A nanobody against a cutinase-like protein from Micromonosporaceae

The surface covered by this nanobody consisted of loops and neighbouring stretches of helix, rich in nonpolar side chains, with an arginine toward one side. It belonged to a PET hydrolase/cutinase-like domain-containing protein from Micromonosporaceae, and the sequence shown may be a single domain. Nothing was measured in a laboratory: structures and outcomes alike were computed.

Target sequence: MLFSHGLTGSPERYAIALADWAAAGFVVAAPRYPYTNRYARPFRRADIVNQPADARYVIERVRRLDITRGDPLRARIDRDRVAAVGHSAGGYTTTGLFTAGHDPRLRSAVIMAGWQAPGAFAGPPAEMLFLQGTADPIVPVSMSRAVYARVPWTKAYILLKRESHGTYLRPGSPGYRKMRGAVVNFLRRTLHR

Starting nanobody: QVQLVESGGGSVQAGGSLRLSCAASGQPDGLDNMGWFRQAPGKEREGVAALNLVPGYPYYADSVKGRFTVSLDNAKNTVYLQMNSLKPEDTALYYCAAILLSRGRGGINAPRDYWGQGTQVTVSA

Predicted starting complex, target first:
């Protein structure tokens, strides 16, 4: 799976959730986007429009590790089934992977507090799971509902009561276990079939 | 270390339009929400409009919905308030305010980290 962080985020900010997904049996790649991560110099909010293309590049690079002689990931990556997971601006990035002509190996997406990147959902069928905090003041429920309505494939939508913007990605949050269970079950169903 | 500078205030007759600007400087890179507040003489300061800069989601007070539009120029770190169909009741000192880091804070009523000095808007009958 490819995980995309939010604006001013980094893979380290999600480390426990990423480790739990890895412990559940998924190969996790979590790039640090150069203009929107917490250490970016310069920081460029507008560069999120380029992140779907960057994410496509990272997916291809990780898949090549499966065929690279001497690489420790050789033959451990399922080349036929790839998931994309994103929070906030990473959710936007994730939606941008599923436009016309998208890689048919992209079979599943998890969108957490995201909105839609340019381009309609099109191309090979994929399944999508949406997770949304009911108290999110950054990306409101109405915004994620609008994206969900535009998905033309099998989809699910889960509200996390009283959770805010990505608070359910932290183990101390009341919604963390529900988030983890939903994501793991969805990815097991969509990636291992 | 963020400075907010408002401009574009002035006098206009009822039914007219004005565009306010709020330019952010210093360390604008972490700004997540910028909003407009107003205070009329003898009244409490009230939220008018706000913009979550990413994803670009706008919020409006009920009294201005359909008349006012908030927008962002990312390249200039500047937020605009387009005010159309102005009424005498819109007469106030208008302030720009911002949240440097969202941390789950957003919308029109979120507490602000930084405030501008204000720009006067006067709408005559």
């Amino acid at each position: 799976m490819l995980f995309s962080h939010g604006l001013t985020g980094s893979p380290e900010r999600y480390a426990i959730a990423l480790a739990d997904w890895a412990a559940a049996g998924f190969v996790v790649a979590a790039p640090r986007y150069p203009y929107t991560n917490r250490y970016a110099r310069p920081f460029r909010r507008a560069d999120i429009v380029n992140q779907p293309a960057d994410a496509r590049y990272v997916i291809e690079r990780v898949r090549r590790l499966d065929i690279t002689r001497g690489d420790p990931l050789r033959a451990r990556i399922d080349r036929d089934r790839v998931a994309a997971v994103g929070h906030s601006a990473g959710g936007y990035t994730t939606t941008g992977l599923f436009t016309a002509g998208h890689d048919p190996r992209l079979r599943s997406a998890v969108i957490m507090a995201g909105w839609q990147a340019p381009g309609a959902f099109a191309g090979p069928p994929a399944e999508m799971l949406f997770l949304q905090g009911t108290a999110d003041p950054i990306v409101p429920v109405s915004m994620s509902r609008a994206v969900y309505a535009r998905v033309p494939w099998t989809k699910a939508y889960i509200l996390l009561k009283r959770e805010s913007h990505g608070t359910y990605l932290r183990p101390g949050s009341p919604g963390y276990r529900k988030m983890r269970g939903a994501v793991v079950n969805f990815l097991r169903r969509t990636l291992h079939r | 270390q963020v400075q907010l500078v408002e401009s574009g205030g002035g006098s206009v007759q009822a039914g007219g339009s004005l565009r306010l600007s709020c330019a952010a400087s210093g360390q604008p890179d972490g700004l997540d929400n910028m909003g407009w507040f107003r205070q009329a003489p003898g009244k409490e300061r009230e939220g008018v409009a706000a913009l979550n800069l990413v994803p670009g989601y706008p919020y409006y007070a009920d009294s201005v919905k359909g008349r006012f539009t908030v927008s962002l120029d990312n390249a200039k770190n500047t937020v605009y308030l387009q005010m159309n169909s102005l009424k005498p009741e819109d007469t106030a000192l208008y302030y720009c305010a911002a949240i440097l880091l969202s941390r789950g804070r957003g919308g029109i009523n979120a507490p602000r980290d930084y405030w501008g000095q204000g720009t006067q808007v006067t709408v005559s009958a």

Residues are numbered sequentially along each chain, not by an antibody scheme. At the start, the binder's CDR1 loop lay against target Phe43 and Arg45, and framework Asn74 also hydrogen-bonded to Arg45. CDR2 covered target Leu7, Arg45, Trp115 and the stretch from Pro137 to Met143. Every change was made in the binder, and each variant was compared with the current lead, the best design up to that point.

Bearing Gly30Tyr in CDR1, the binder was predicted to bind more strongly. Glycine had made no steady contact, whereas tyrosine packed against target Phe43. Aromatic rings associate readily, and covering this one probably supplied the gain. The variant became the current lead.

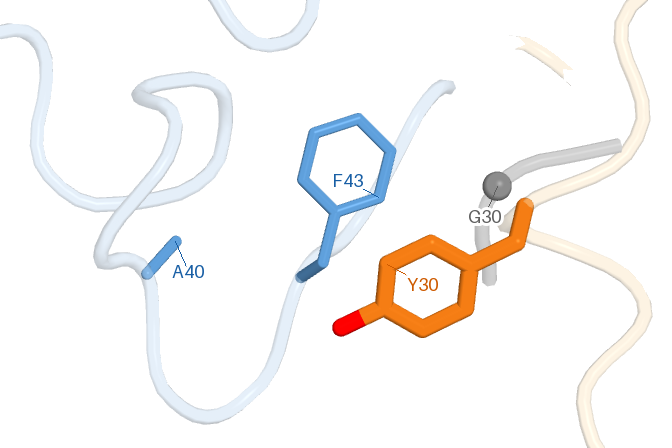
Gly30Tyr beside target Ala40 and Phe43, with the old side chain in gray, the new one in orange and target residues in blue. These views use one predicted model apiece and draw its polar contacts as dashes; the text goes by what most predictions agree on, which may be fewer bonds.

Pro55Asn, in CDR2, was likely an improvement. Proline had rested on target Trp115, Ile138, Val139 and Met143. Asparagine kept the packing on Trp115 and Met143 and hydrogen-bonded to the backbone of Ile138, which proline cannot do. Binder Leu53 also settled against target Arg45, while binder Asn52 and Tyr57 lost their hydrogen bonds. A polar link within a nonpolar patch apparently helped to outweigh those losses, and the change was carried forward.

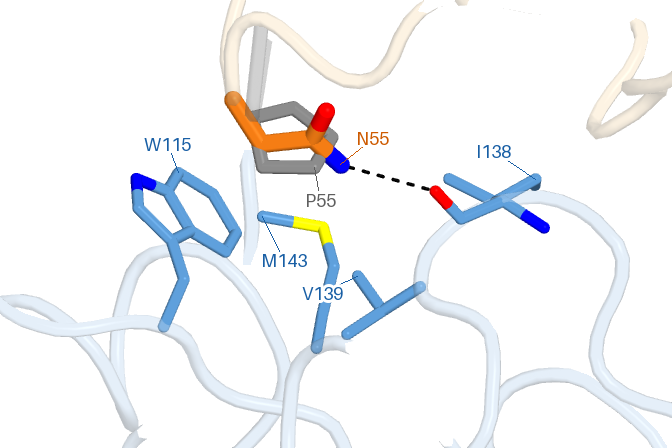
Pro55Asn with target Trp115, Ile138, Val139 and Met143.

Introduced into the current lead, Tyr59Arg in CDR2 produced a predicted loss in binding. Both side chains hydrogen-bonded to the backbone of target Pro137, so that bond did not explain the difference. Elsewhere, binder Asp29 lost its packing on target Arg45, and binder Leu101 on target Leu7. A flexible, charged chain may have supported the interface less well than a ring. Tyr59 stayed.

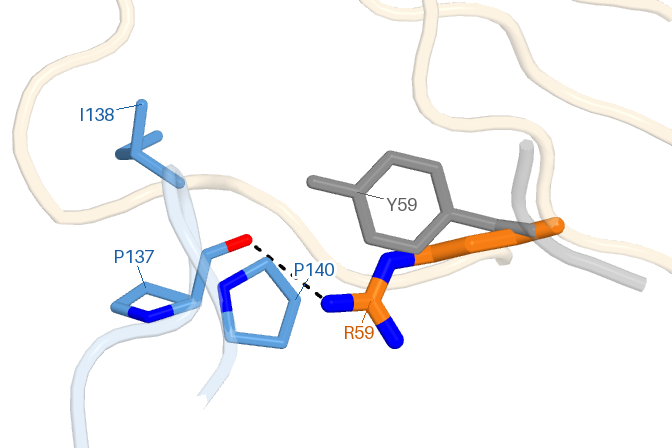
Tyr59Arg with target Pro137, Ile138 and Pro140.

With Asp29Gln/Tyr30Leu/Gly104Ser, the binder was expected to bind about as before. In CDR1, Gln29 kept a backbone hydrogen bond to target Arg45 but gave up the aspartate's packing on Phe43 and Arg45, while leucine took over the tyrosine's contact with Phe43. Position 104, in CDR3, only grazed target Ile138 in either form. Binder Asn52 regained a bond to the Ile138 backbone, and binder Ser102 met target Thr8. Gains and losses may have cancelled, and the current lead was retained.

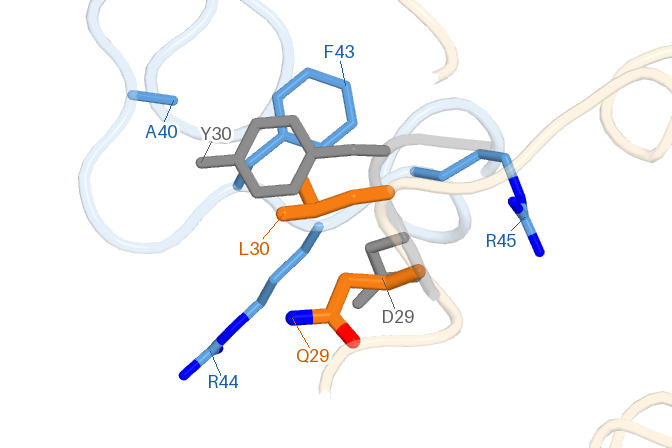
Asp29Gln and Tyr30Leu with target Ala40, Phe43, Arg44 and Arg45.

Carrying Leu53Phe/Tyr57Phe/Leu101Asn, the binder was predicted to bind far less strongly, and it could not be placed reliably on the target. Binder Leu53 had packed on target Arg45, Tyr57 on Pro140 and Met143, and CDR3 Leu101 on Leu7, Thr8 and Phe43. A short amide would be a poor cover for that last, largely nonpolar patch, but no single change could be blamed. All were discarded.

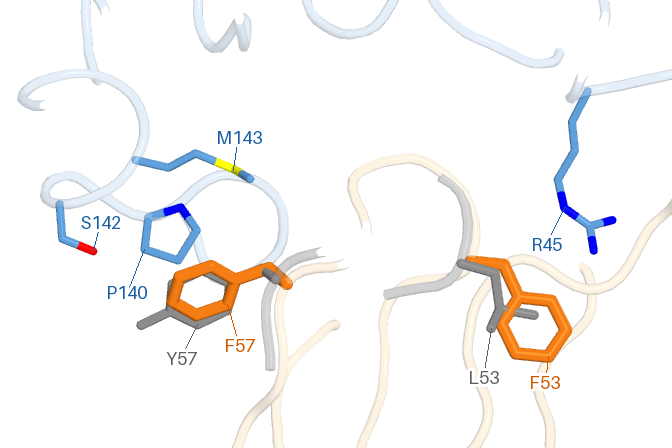
Tyr57Phe and Leu53Phe with target Arg45, Pro140, Ser142 and Met143.

Pro28Gln/Val54Leu/Tyr59Phe was likely a large setback. Position 28 kept its backbone hydrogen bond to target Arg45. Leu54 reached target Ile48 in addition to the valine's partners, Leu7, Arg45 and Trp115. Phe59, lacking a hydroxyl, lost the bond to the Pro137 backbone and leaned on target Pro140, while binder Tyr57 regained a bond to target Ser142. Crowding at 54 or the missing hydroxyl could have been responsible; the variant did not separate them and was dropped.

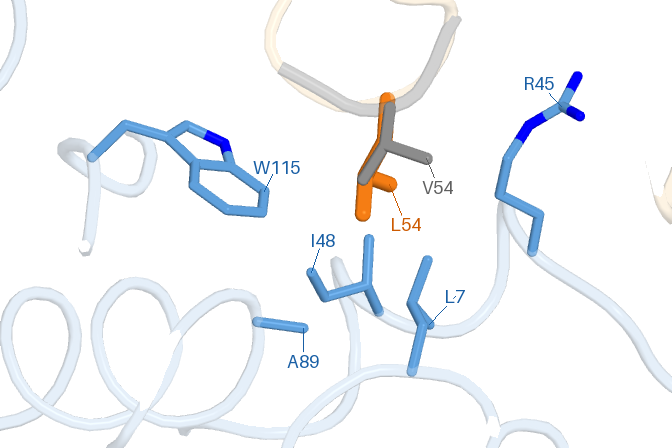
Val54Leu with target Leu7, Arg45, Ile48, Ala89 and Trp115.

Placed alone in the current lead, Tyr57Gln produced a large predicted loss, leaving no dependable model of the complex. The tyrosine had lain across target Pro140 and Met143. Proline rings and methionine chains pack well against an aromatic face, which a slender, polar glutamine presumably could not replace. Tyr57 was kept.

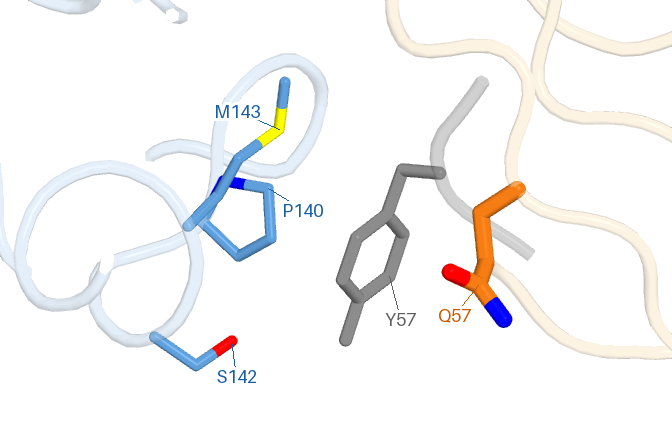
Tyr57Gln with target Pro140, Ser142 and Met143.

With Gly106Tyr in CDR3, the binder was expected to bind less readily. Glycine had only brushed target Pro137 and Ile138. The tyrosine packed on Ile138, but binder Asp29 and Leu101 lost their packing on target Arg45 and Leu7, respectively. Bulk at this edge may have displaced the binder, or the loop may have needed glycine's flexibility. The change was not adopted.

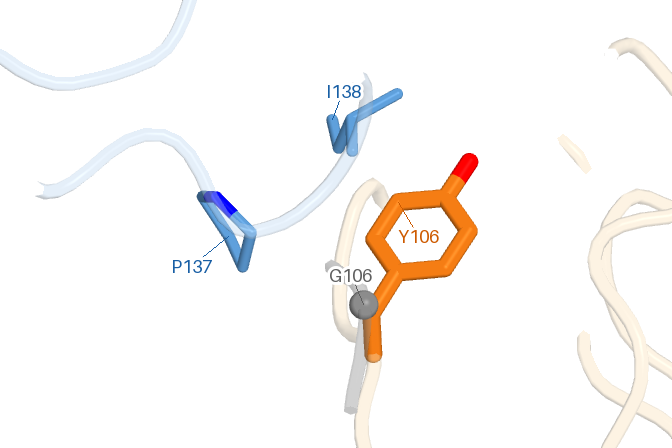
Gly106Tyr with target Pro137 and Ile138.

Bearing Asn52Asp/Asn55Ser/Arg105Ser, the binder was predicted to bind far more weakly, and its position on the target became uncertain. Binder Asn52 and Arg105 had made only marginal contact with target Ile138, whereas Asn55 had bonded to its backbone and packed on Trp115 and Met143. Serine may have been too short for that role, and aspartate would bring a charge near nonpolar surface, but neither effect was isolated. The current lead stood.

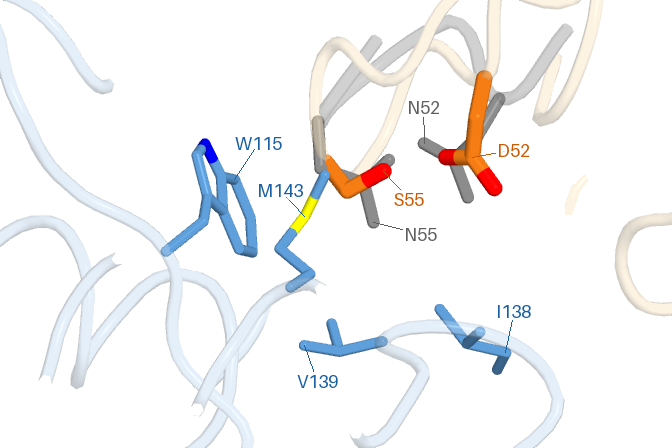
Asn55Ser and Asn52Asp with target Trp115, Ile138, Val139 and Met143.

Tyr30Ile/Leu53Asp/Tyr59Ile was likely a severe setback, again without a trustworthy arrangement of the chains. The original residues had packed on target Phe43, packed on Arg45 and bonded to the Pro137 backbone, respectively. Isoleucine has no side-chain donor for that bond. Aspartate might seem a natural partner for arginine, but it would sacrifice the leucine's nonpolar contact. Which change mattered most was unresolved, and none was kept.

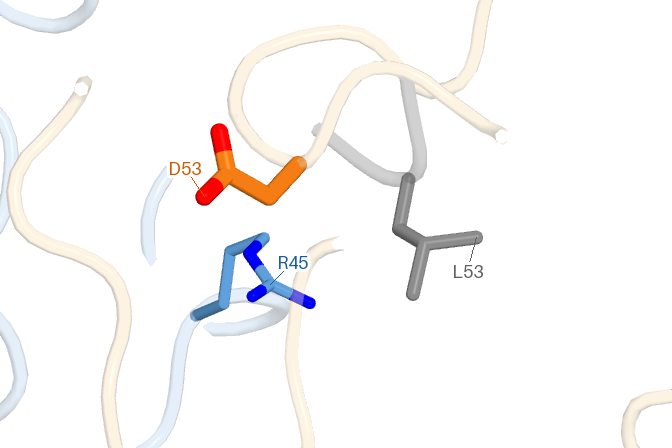
Leu53Asp with target Arg45.

Introduced into CDR1 of the current lead, Pro28Tyr produced a predicted loss in binding. The backbone hydrogen bond to target Arg45 survived and the new ring packed on that arginine, but binder Asp29 lost its own packing there, as did binder Leu101 on target Leu7. The ring may simply have competed with its neighbour, or proline may have helped to shape the loop. Pro28 remained.

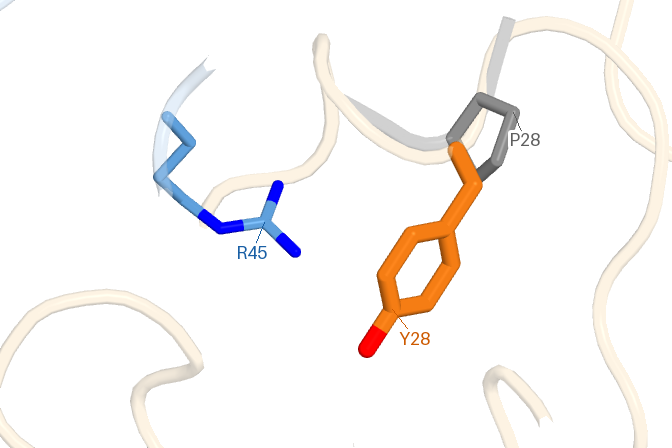
Pro28Tyr with target Arg45.

With Asn55Ile, the binder was expected to bind much less readily. Isoleucine packed on target Trp115 and Met143 just as asparagine had, but the hydrogen bond to the Ile138 backbone was gone. Together with the earlier gain over proline, this suggested that the position needed a polar partner for the target backbone, despite its greasy surroundings. Asn55 was retained.

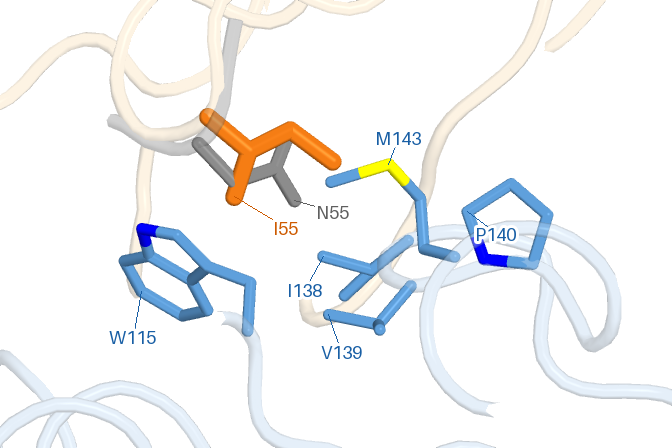
Asn55Ile with target Trp115, Ile138, Val139, Pro140 and Met143.

Carrying Tyr30Ser/Tyr59Arg/Arg105Met, the binder was predicted to bind far less strongly. Ser30 left target Phe43 and only skimmed Arg45, Arg59 kept the bond to the Pro137 backbone, and Met105 lost the arginine's faint contact with Ile138. Binder Asp29 exchanged its packing on target Arg45 for a salt bridge. Tyr59Arg alone had cost less, so the other changes probably added to the damage, plausibly by uncovering Phe43. The variant was set aside.

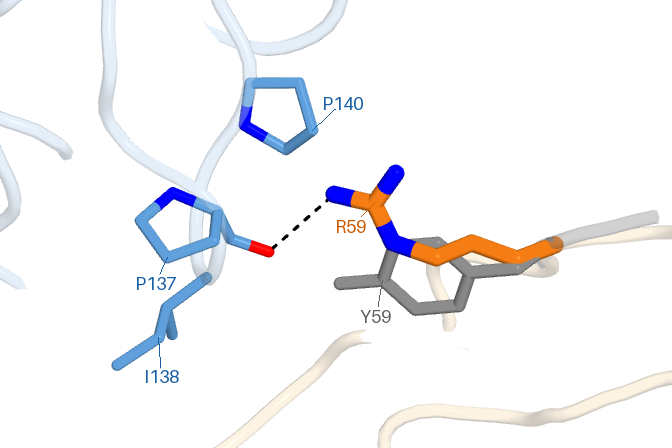
Tyr59Arg with target Pro137, Ile138 and Pro140.

Leu31Ile/Asp32Gln/Leu101Met was likely an improvement. In CDR1, position 31 kept its backbone hydrogen bond to target Arg45, and position 32 remained barely in reach of Ile138. Met101 preserved the leucine's packing on target Leu7, Thr8 and Phe43 and extended it to Arg45. Hydrogen bonds also formed from binder Asn52 to the Ile138 backbone, Asn74 to Arg45 and Ser102 to Thr8. The longer, pliable methionine may have fitted better, although the credit belonged to the set. This variant became the current lead.

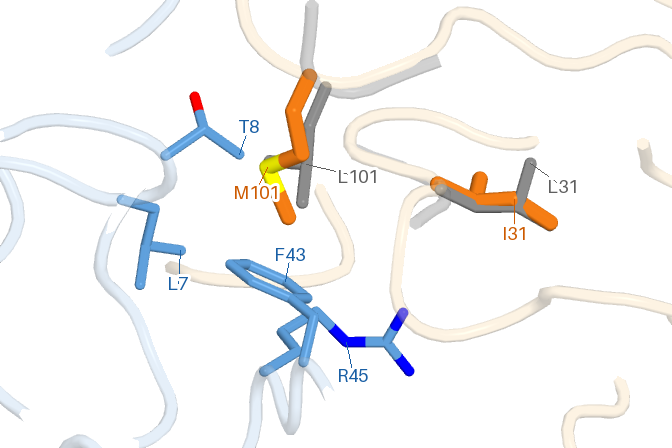
Leu101Met and Leu31Ile with target Leu7, Thr8, Phe43 and Arg45.

Added to that lead, Gly106Phe produced a large predicted loss. Glycine had scarcely reached target Pro137, while phenylalanine packed on both Pro137 and Ile138. The added contacts did not explain the result. As with tyrosine earlier, the loop perhaps tolerated a ring poorly, and Gly106 was kept.

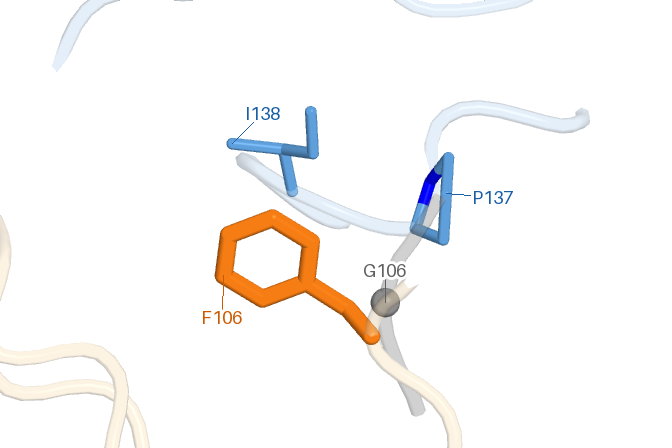
Gly106Phe with target Pro137 and Ile138.

The best design overall combined Gly30Tyr/Leu31Ile/Asp32Gln/Pro55Asn/Leu101Met. It was predicted to bind far better than the starting nanobody, through a confidently modelled interface.

Final nanobody: QVQLVESGGGSVQAGGSLRLSCAASGQPDYIQNMGWFRQAPGKEREGVAALNLVNGYPYYADSVKGRFTVSLDNAKNTVYLQMNSLKPEDTALYYCAAILMSRGRGGINAPRDYWGQGTQVTVSA

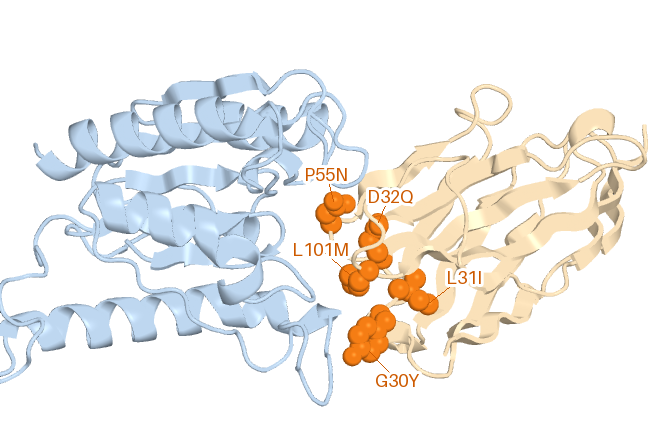
The whole final complex, with the target in pale blue, the binder in pale orange and the side chains that differ from the start as orange spheres.

The predictions favored a binder that covered this target's nonpolar side chains while hydrogen-bonding to its exposed backbone. The clearest preferences were a sizeable side chain such as tyrosine at binder position 30 for target Phe43, asparagine at 55 for the Ile138 backbone, an aromatic ring at 57 over Pro140 and Met143, and tyrosine at 59 for the Pro137 backbone. Binder Leu53, Val54 and Met101 supplied nonpolar packing around target Leu7, Phe43, Arg45 and Trp115, although these positions were varied only in combinations. Target Arg45 was held by packing and by hydrogen bonds from the CDR1 backbone and binder Asn74.

The predictions disfavored rings at binder positions 28 and 106, isoleucine at 55, glutamine at 57 and arginine at 59. Added contact was no guarantee of better predicted binding, and packing was best gained without disturbing the contacts already in place.